Shaping a minibinder for 2-oxoglutarate ferredoxin oxidoreductase

A phenylalanine, presenting its aromatic ring from a helix, marks this site on the target, the beta subunit of a bacterial 2-oxoglutarate ferredoxin oxidoreductase. Every structure and effect on binding described here comes from computation, not experiment.

Target sequence: MSSATLEATASAAPAADKLTKKILTADHPTWCPGCGDFAVLAAFYKVLEKLQYPHEKIVCVAGIGCSSRFPYFVNSHGIHFIHGRALPLATGISLSRPDVHVFVFGGDGDGFSIGGNHLNHAARKNVKLTYVIMDNFVYGLTKKQTSPTSPQGFKSKTDPSGSIDRPINPMKQLLASGATFIARTHAAQVKHMMDTFERAILHDGFSVVECLSECVMFYSGSFDDSTPRKGGVYDIIDETQHDVTDDVAAFKMADEPSPGKFGVYYQVERPTKNALEQKWIDSTQAKLAGLSQKEILKKRLETMR

Starting binder, 71 residues: GSVDFSDFETEDELIEFAKEKFAEFRDATEEERVEMVKNPDFQRLFIELVIAGEASDEDFDAFVDAIEAAN

This is the structural model for those sequences.
Amino acid sequence: MSSATLEATASAAPAADKLTKKILTADHPTWCPGCGDFAVLAAFYKVLEKLQYPHEKIVCVAGIGCSSRFPYFVNSHGIHFIHGRALPLATGISLSRPDVHVFVFGGDGDGFSIGGNHLNHAARKNVKLTYVIMDNFVYGLTKKQTSPTSPQGFKSKTDPSGSIDRPINPMKQLLASGATFIARTHAAQVKHMMDTFERAILHDGFSVVECLSECVMFYSGSFDDSTPRKGGVYDIIDETQHDVTDDVAAFKMADEPSPGKFGVYYQVERPTKNALEQKWIDSTQAKLAGLSQKEILKKRLETMR
Amino acid sequence: GSVDFSDFETEDELIEFAKEKFAEFRDATEEERVEMVKNPDFQRLFIELVIAGEASDEDFDAFVDAIEAAN
């Protein structure tokens, strides 16, 4: 993908420190109590501030089937937004624009049903980008549909008698994809979410973060077993005991019964497609640097025959 | 009671209103803070402060603590 494709489909970011009345009043969802979108927004902006990432150097890509209005809100507040095939677009932007930071935001249905093959492709290339999966167990917040991660028996407009399909285990699927950073966090645990986002953003490779978020309007109690106030356990991975470079240990951990653990499951360093392509570019430019402009032109004319 | 965001003519008006509401948050008890952070309008006012760089670290930490206590 090229920079021209990005410019042709992107909404221009408004000035970061000023907003028009139209932006302030249009495309704003009414948050539901307990929906994690505002907590994700707060954590995201605060981490960008901590890392000193200017908003105009941030590109967010939203995929088809994204259930939140998160991408529209960030665009209205100074971040570039692009809509399309999220991971192919994000990959192209990351590889072609070393001056920007690329983020993908999507729901669990987008990540684990329709878009699963794109996940595997980005992981194999270890493309430098951060993919945040906002998992609320409900596909399409406005439609209350089952998703691949909905528990068995979950009732919805599409499954009024309750889901009989076995849910996808998100962490096992992410581990199988080959992503080089895999973590799980929760929107209601804002400090942990911020720490997790920061680590994912600073990772040099393809980072995936599953962020659990509850939508009380459609699936109240979906994360009670990981909510301490409701008798659950928020069990944070103790990295003095868990070797994040051990994919077998991470897979066994992902197999633990609900609620499971939160934090970094897996992180390894591998060459990124970004770095491999840059080495090739640098090598080619070094070979050309010894030729005069006349010599370069002569060689090009000879190849036109 | 609720906030009509269309009443703000400028971002500066919105931010000034949000700061006033956040002063109420600072004076509130822990129980009151937990109830305040459940209000979607208050959540949005807080986000606007964060984006504008007008939420102090103390205010941010207090809001985060209230969110975590509410859950």
């Amino acid at each position: 993908m090229s920079s021209a494709t990005l410019e042709a489909t992107a909404s221009a970011a408004p000035a970061a420190d000023k907003l028009t009345k139209k932006i302030l009043t249009a495309d704003h969802p009414t948050w539901c109590p307990g929906c994690g979108d505002f907590a994700v927004l707060a954590a995201f902006y605060k981490v960008l501030e901590k890392l000193q990432y200017p908003h105009e150097k941030i590109v967010c890509v939203a995929g088809i089937g994204c259930s939140s209005r998160f991408p529209y809100f960030v665009n209205s507040h100074g971040i570039h937004f692009i809509h399309g095939r999220a991971l192919p677009l994000a990959t192209g932007i990351s590889l072609s624009r070393p001056d920007v930071h690329v983020f993908v935001f999507g729901g669990d249905g987008d990540g684990f049903s329709i878009g699963g093959n794109h996940l595997n492709h980005a992981a194999r290339k270890n493309v430098k980008l951060t993919y945040v999966i906002m998992d609320n167990f409900v596909y399409g917040l406005t439609k209350k549909q089952t998703s691949p991660t909905s528990p068995q028996g979950f009732k919805s407009k599409t499954d009024p008698s309750g889901s009989i399909d076995r849910p996808i285990n998100p962490m096992k699927q992410l581990l199988a994809s080959g992503a080089t950073f895999i973590a799980r966090t929760h929107a209601a645990q804002v400090k942990h979410m911020m720490d997790t986002f920061e680590r994912a953003i600073l990772h040099d490779g393809f980072s995936v973060v599953e962020c659990l978020s509850e939508c009380v309007m459609f699936y109240s109690g979906s994360f009670d077993d990981s909510t301490p106030r409701k008798g659950g356990v928020y069990d944070i991975i103790d990295e003095t005991q868990h070797d994040v470079t051990d994919d077998v240990a991470a897979f066994k951990m992902a197999d633990e019964p609900s609620p499971g653990k939160f934090g970094v499951y897996y992180q390894v360093e591998r060459p990124t497609k970004n770095a491999l392509e840059q080495k090739w570019i640098d090598s080619t430019q070094a070979k050309l640097a010894g030729l005069s402009q006349k010599e370069i032109l002569k060689k090009r004319l000879e190849t036109m025959r | 009671g609720s906030v009509d965001f269309s009443d703000f003519e400028t971002e500066d008006e919105l931010i000034e209103f949000a700061k006033e509401k956040f002063a109420e948050f600072r004076d509130a008890t822990e129980e009151e803070r937990v109830e305040m952070v459940k209000n979607p309008d208050f959540q949005r006012l807080f986000i606007e402060l964060v984006i504008a760089g007008e939420a102090s670290d103390e205010d941010f930490d207090a809001f985060v603590d209230a969110i975590e206590a509410a859950n």

Substitutions are always in the binder, and each candidate is built on the running best and compared with it.

1. Is E9W+E68H beneficial, detrimental or neutral? Detrimental, by prediction. Glutamates in a loop and in helix 4 give way to aromatic rings. Neither the starting design nor this candidate can be placed reliably on the target, so contacts cannot explain the decline.

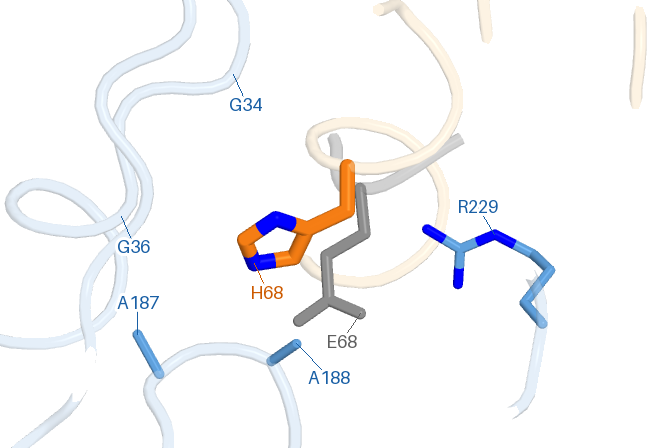
E68H near target A187, A188 and R229, with the old binder laid onto the new pose (old side chain gray, new one orange, target residues blue). The close-ups each come from a single predicted structure, whose polar contacts are dashed; the text follows the consensus of the predictions, so the two can differ.

2. What does E11D+Q43I do to the interaction? It is predicted to loosen it. An acid in helix 1 shortens and an amide in helix 3 turns hydrophobic, but there is still no trustworthy pose to interpret. The starting design remains the running best.

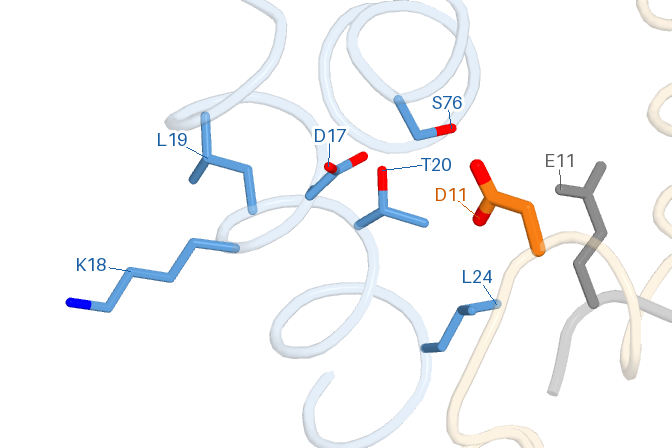
E11D near target T20, L24 and S76.

3. Would I47L+I67Y make this a poorer binder? No, the prediction is a far better one. A well-defined pose appears, with L47 in helix 3 nestled among target W31, F38, L41 and A42, and Y67 in helix 4 against target F38, A188 and V190. Covering this nonpolar patch from both helices probably anchors the binder, though neither substitution is tested alone. Both carry forward in the new running best.

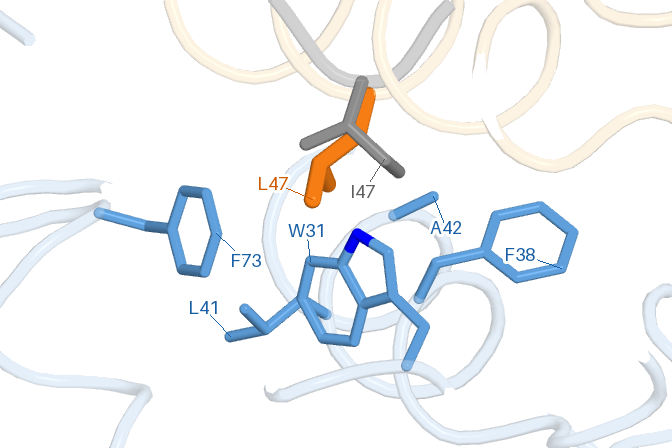
I47L among target W31, F38, L41, A42 and F73.

4. Would dropping F60M+E68Y mean missing a better binder? No, predicted binding falls steeply. In the running best, F60 in helix 4 lies against target K46 and M194, while E68 touches target Q189 and hydrogen-bonds to the backbone of V190 and K191. The candidate has no dependable pose, suggesting that the ring, the carboxylate or both help seat this helix.

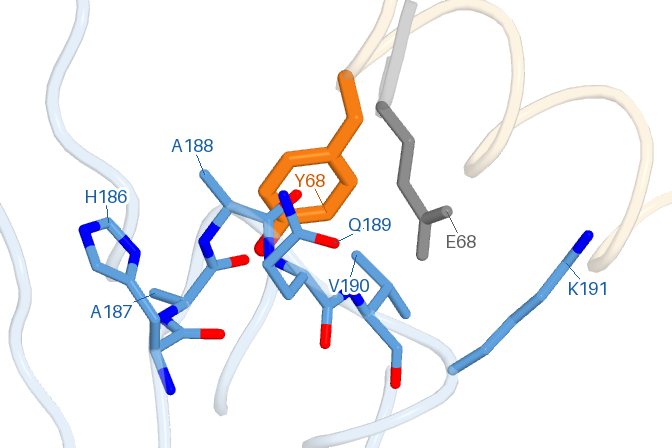
E68Y near target Q189, V190 and K191, with the candidate laid onto the earlier design's pose.

5. Does F8Y+K38F+E68I give a better or a worse binder? A worse one, as modelled. Binder position 8 loses a glancing contact with target K21. K38F removes a positive charge near target R229 but adds no lasting contact. I68 rests on target K191, yet its hydrocarbon side chain cannot accept the backbone hydrogen bonds, a loss that may outweigh any relief of repulsion.

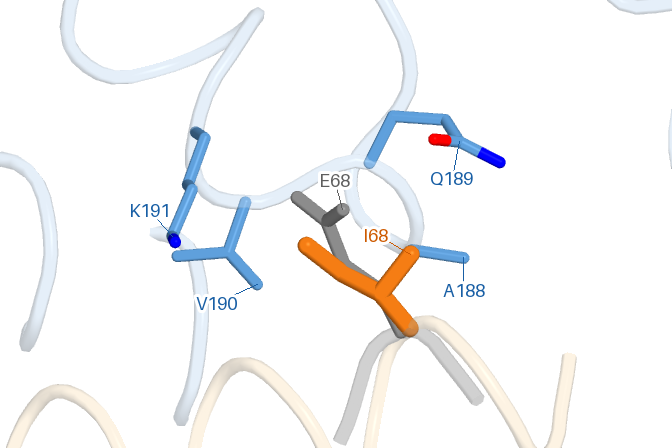
E68I beside target Q189, V190 and K191.

6. Which label fits D65G+E68D: beneficial, detrimental or neutral? The computed effect is detrimental. Glycine removes the salt bridge from binder D65 to target K191 and may destabilize helix 4. D68 still bonds to the target backbone at V190 but no longer at K191, perhaps for lack of reach. Binder S6 newly touches target T25, without making up the difference.

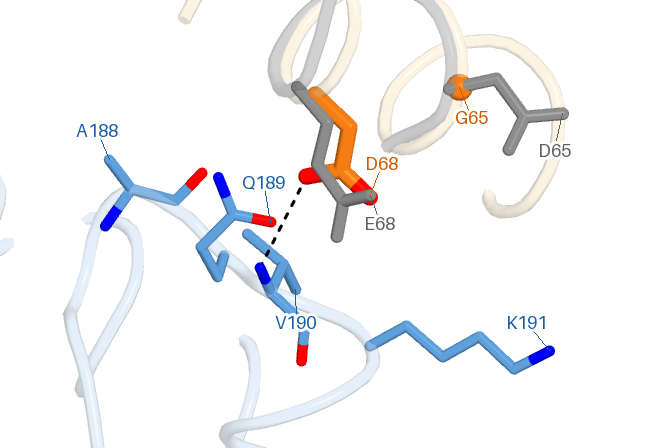
D65G+E68D beside target Q189, V190 and K191.

7. How does E11L+E48D+A55I affect the interaction? It tightens the modelled interaction. Binder position 11 trades a hydrogen bond to target H77 for packing against it. Position 48, which only grazed target F73, now touches and hydrogen-bonds to H77, so the histidine has both a nonpolar neighbor and a polar partner, a plausible source of the gain. I55, like the alanine before it, only brushes target K46. Elsewhere, binder V50 and Y67 gain target K46 and A39 respectively, while I51 leaves target F73. All three substitutions join the running best.

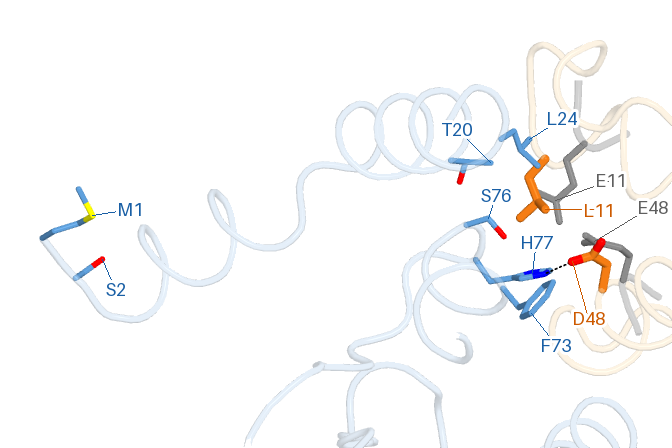
E11L+E48D near target L24, F73 and H77.

8. With P40V+I51L+Y67I present, would binding be poorer? Yes, far poorer in the prediction. Binder position 40 swaps a faint touch on target W31 for contact with F38, and L51 keeps target Y45 and H77 while adding V74 and a backbone hydrogen bond to H55. However, I67 retains only target V190, giving up F38 and A39. The missing aromatic ring may cost more than the additions supply.

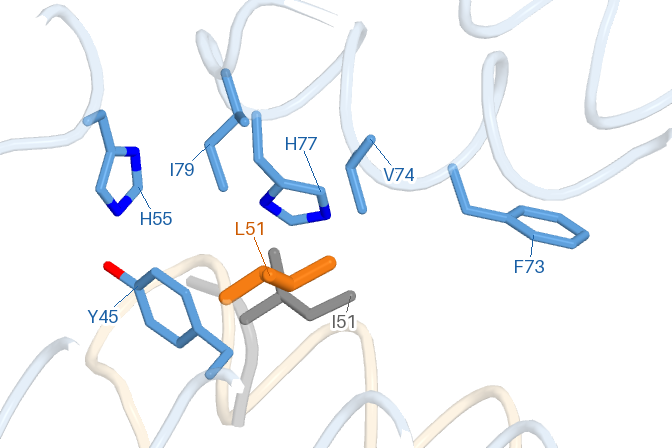
I51L among target Y45, H55, V74 and H77.

9. If L11S+F63Y were left out, would a better binder be lost? No, binding is expected to decline. The small, polar S11 shifts from target H77 to L24, and binder D48 loses its hydrogen bond to H77. Binder positions 63 and 46 both part from target F38. Either disturbed region could account for the result.

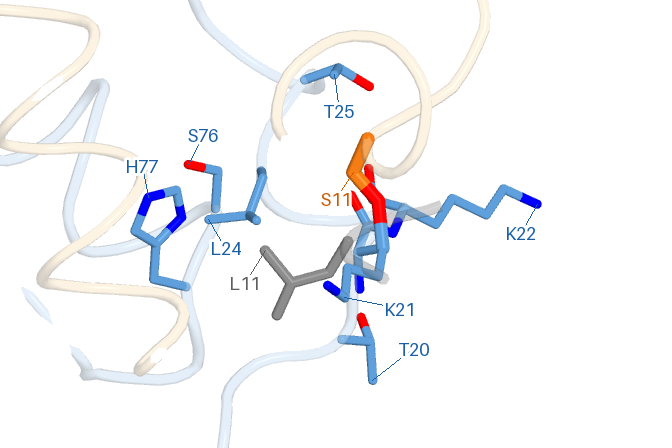
L11S near target L24, S76 and H77.

10. Is the binder better or worse with F60I+V64A? Much worse, by computation. The smaller side chains keep the same target partners, K46 and M194 for I60, and V190 and K191 for A64, but may fill the space less well. Farther off, the binder gains contacts at target I23 and L24 while losing its packing on H77 and its E9 salt bridge to target K21.

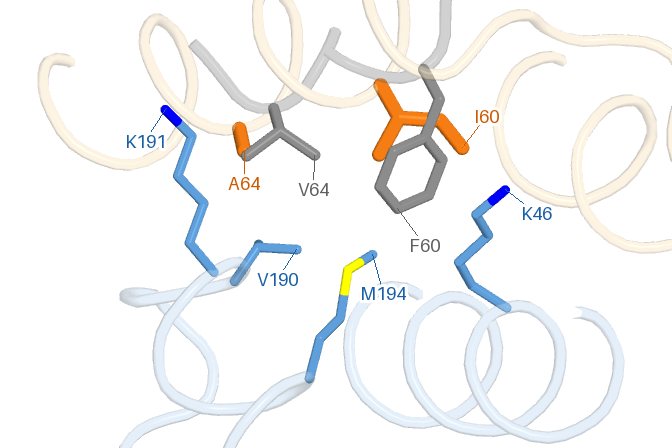
F60I+V64A against target K46, V190, K191 and M194.

11. Does E9D+F63M+Y67F count as beneficial, detrimental or neutral? Strongly detrimental, as predicted. Local contacts explain little: D9 still pairs with target K21, M63 still meets target F38, and F67 keeps the tyrosine's partners and adds target A188. Binder E68, though, loses its packing on target Q189 and K191 and its bond to the K191 backbone. That indirect loss may matter, despite new hydrogen bonds at target K21 and L24.

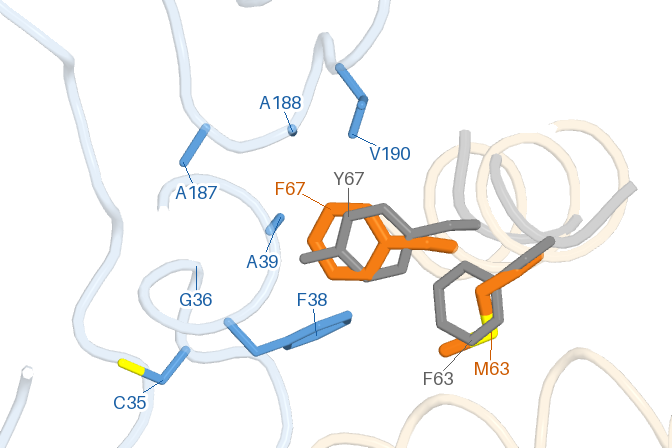
F63M+Y67F near target F38, A39, A188 and V190.

12. What happens to the interaction with V50I+I55Y+E68A? It loosens greatly in the model. Y55 turns a marginal contact into hydrogen bonds with target K46 and E49, and binder D61 gains a salt bridge to target K191. But I50 keeps target A42 without K46, and A68 forfeits the bonds to the target backbone. Binder E9, L11 and F46 also lose contacts, so the new polar links seem a poor exchange.

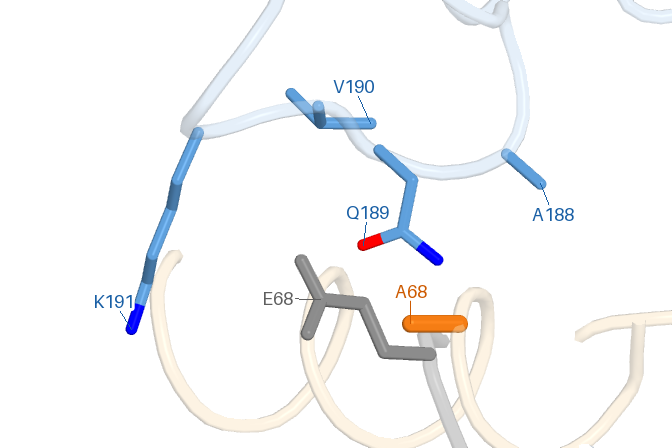
E68A beside target A188, Q189, V190 and K191.

13. Supposing T10D+R44F+L47Y were present, would the binder be poorer? Yes, it is predicted to be. Binder position 10 stays peripheral, and position 44 moves from target F73 to H28. Y47 gains target F38 and F70 but loses W31. Binder D48 lets go of target H77, and E9 of target K21, suggesting that the new rings shift the fit.

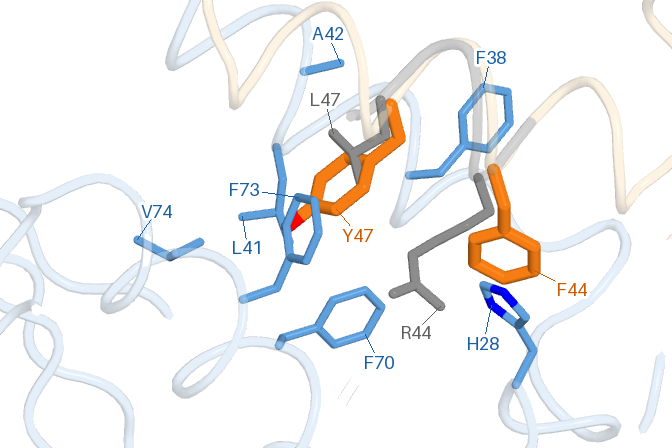
R44F+L47Y among target H28, F38, F70 and F73.

14. Would discarding L47Q+E68R throw away a better binder? No, computed binding drops sharply, and the pose becomes uncertain. Glutamine puts a polar amide where leucine met target W31, L41, A42 and F73. Arginine replaces a hydrogen-bond acceptor with a positive charge near target K191. Either mismatch could unseat the binder.

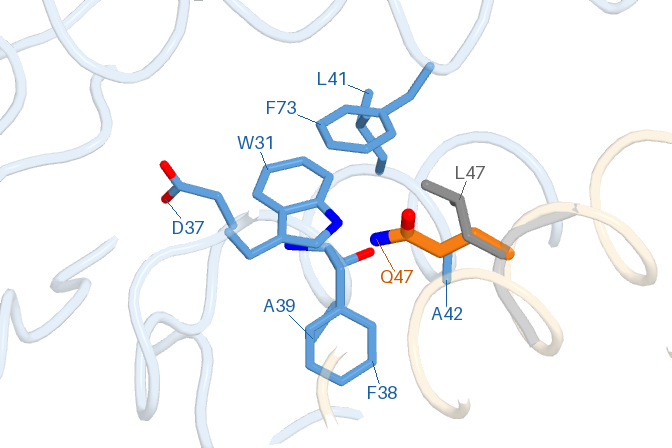
L47Q near target W31, L41, A42 and F73, with the candidate laid onto the earlier design's pose.

15. Does Q43W+E68H turn this into a better or a worse binder? A worse one, by prediction. W43 keeps target F38 and adds A39, and binder Y67 gains contacts with target A187 and A188. Yet binder F46 and F63 lose target F38, possibly crowded out by the tryptophan, and the E9 salt bridge disappears. Of the glutamate's contacts, H68 preserves only the bond to the target's V190 backbone.

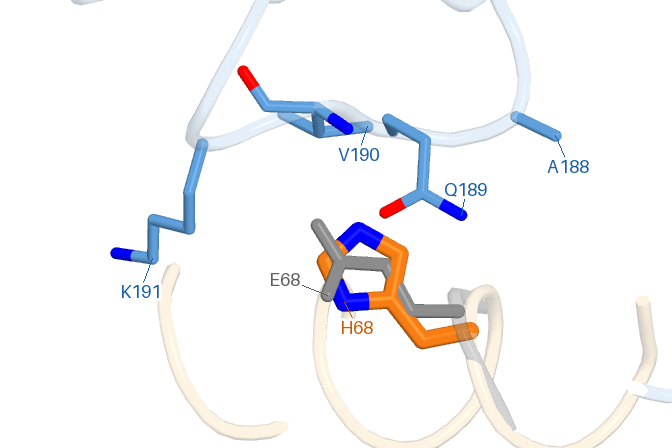
E68H beside target Q189, V190 and K191.

The best design overall is candidate 7, which carries E11L+I47L+E48D+A55I+I67Y and is predicted to bind far better than the start, in a well-defined pose.

Final sequence: GSVDFSDFETLDELIEFAKEKFAEFRDATEEERVEMVKNPDFQRLFLDLVIAGEISDEDFDAFVDAYEAAN

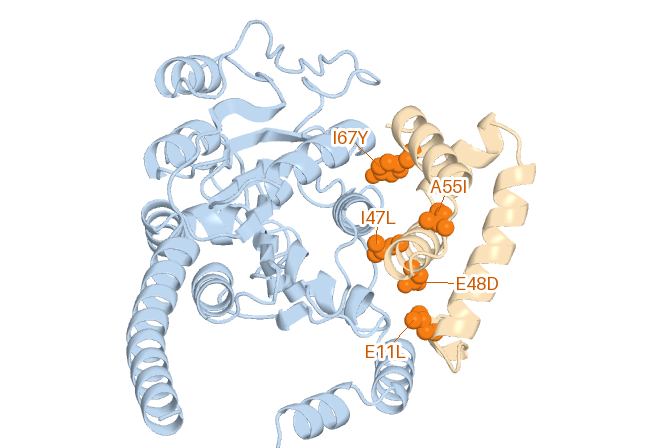
The whole final complex, with the target pale blue, the binder pale orange and side chains that differ from the start as orange spheres.

What does this target want from a binder? The predictions favor nonpolar coverage of target F38 and its surroundings by helices 3 and 4. That means leucine at binder position 47 and tyrosine at 67, supported by F46 and F63, with bulky F60 and V64 extending the surface toward target M194 and V190.

Around that core, they favor glutamate at binder position 68, reaching the target backbone at V190 and K191, and binder L11 and D48 together on target H77. Binder acids E9, D57 and D65 pair with target K21, K46 and K191 respectively.

The predictions argue against replacing binder E68, putting a polar or larger side chain at 47, shrinking 60 and 64, or exchanging F63 or Y67, although every such warning comes from substitutions made in combination. Above all, they disfavor adding new contacts at the expense of those around target F38, H77 and K191.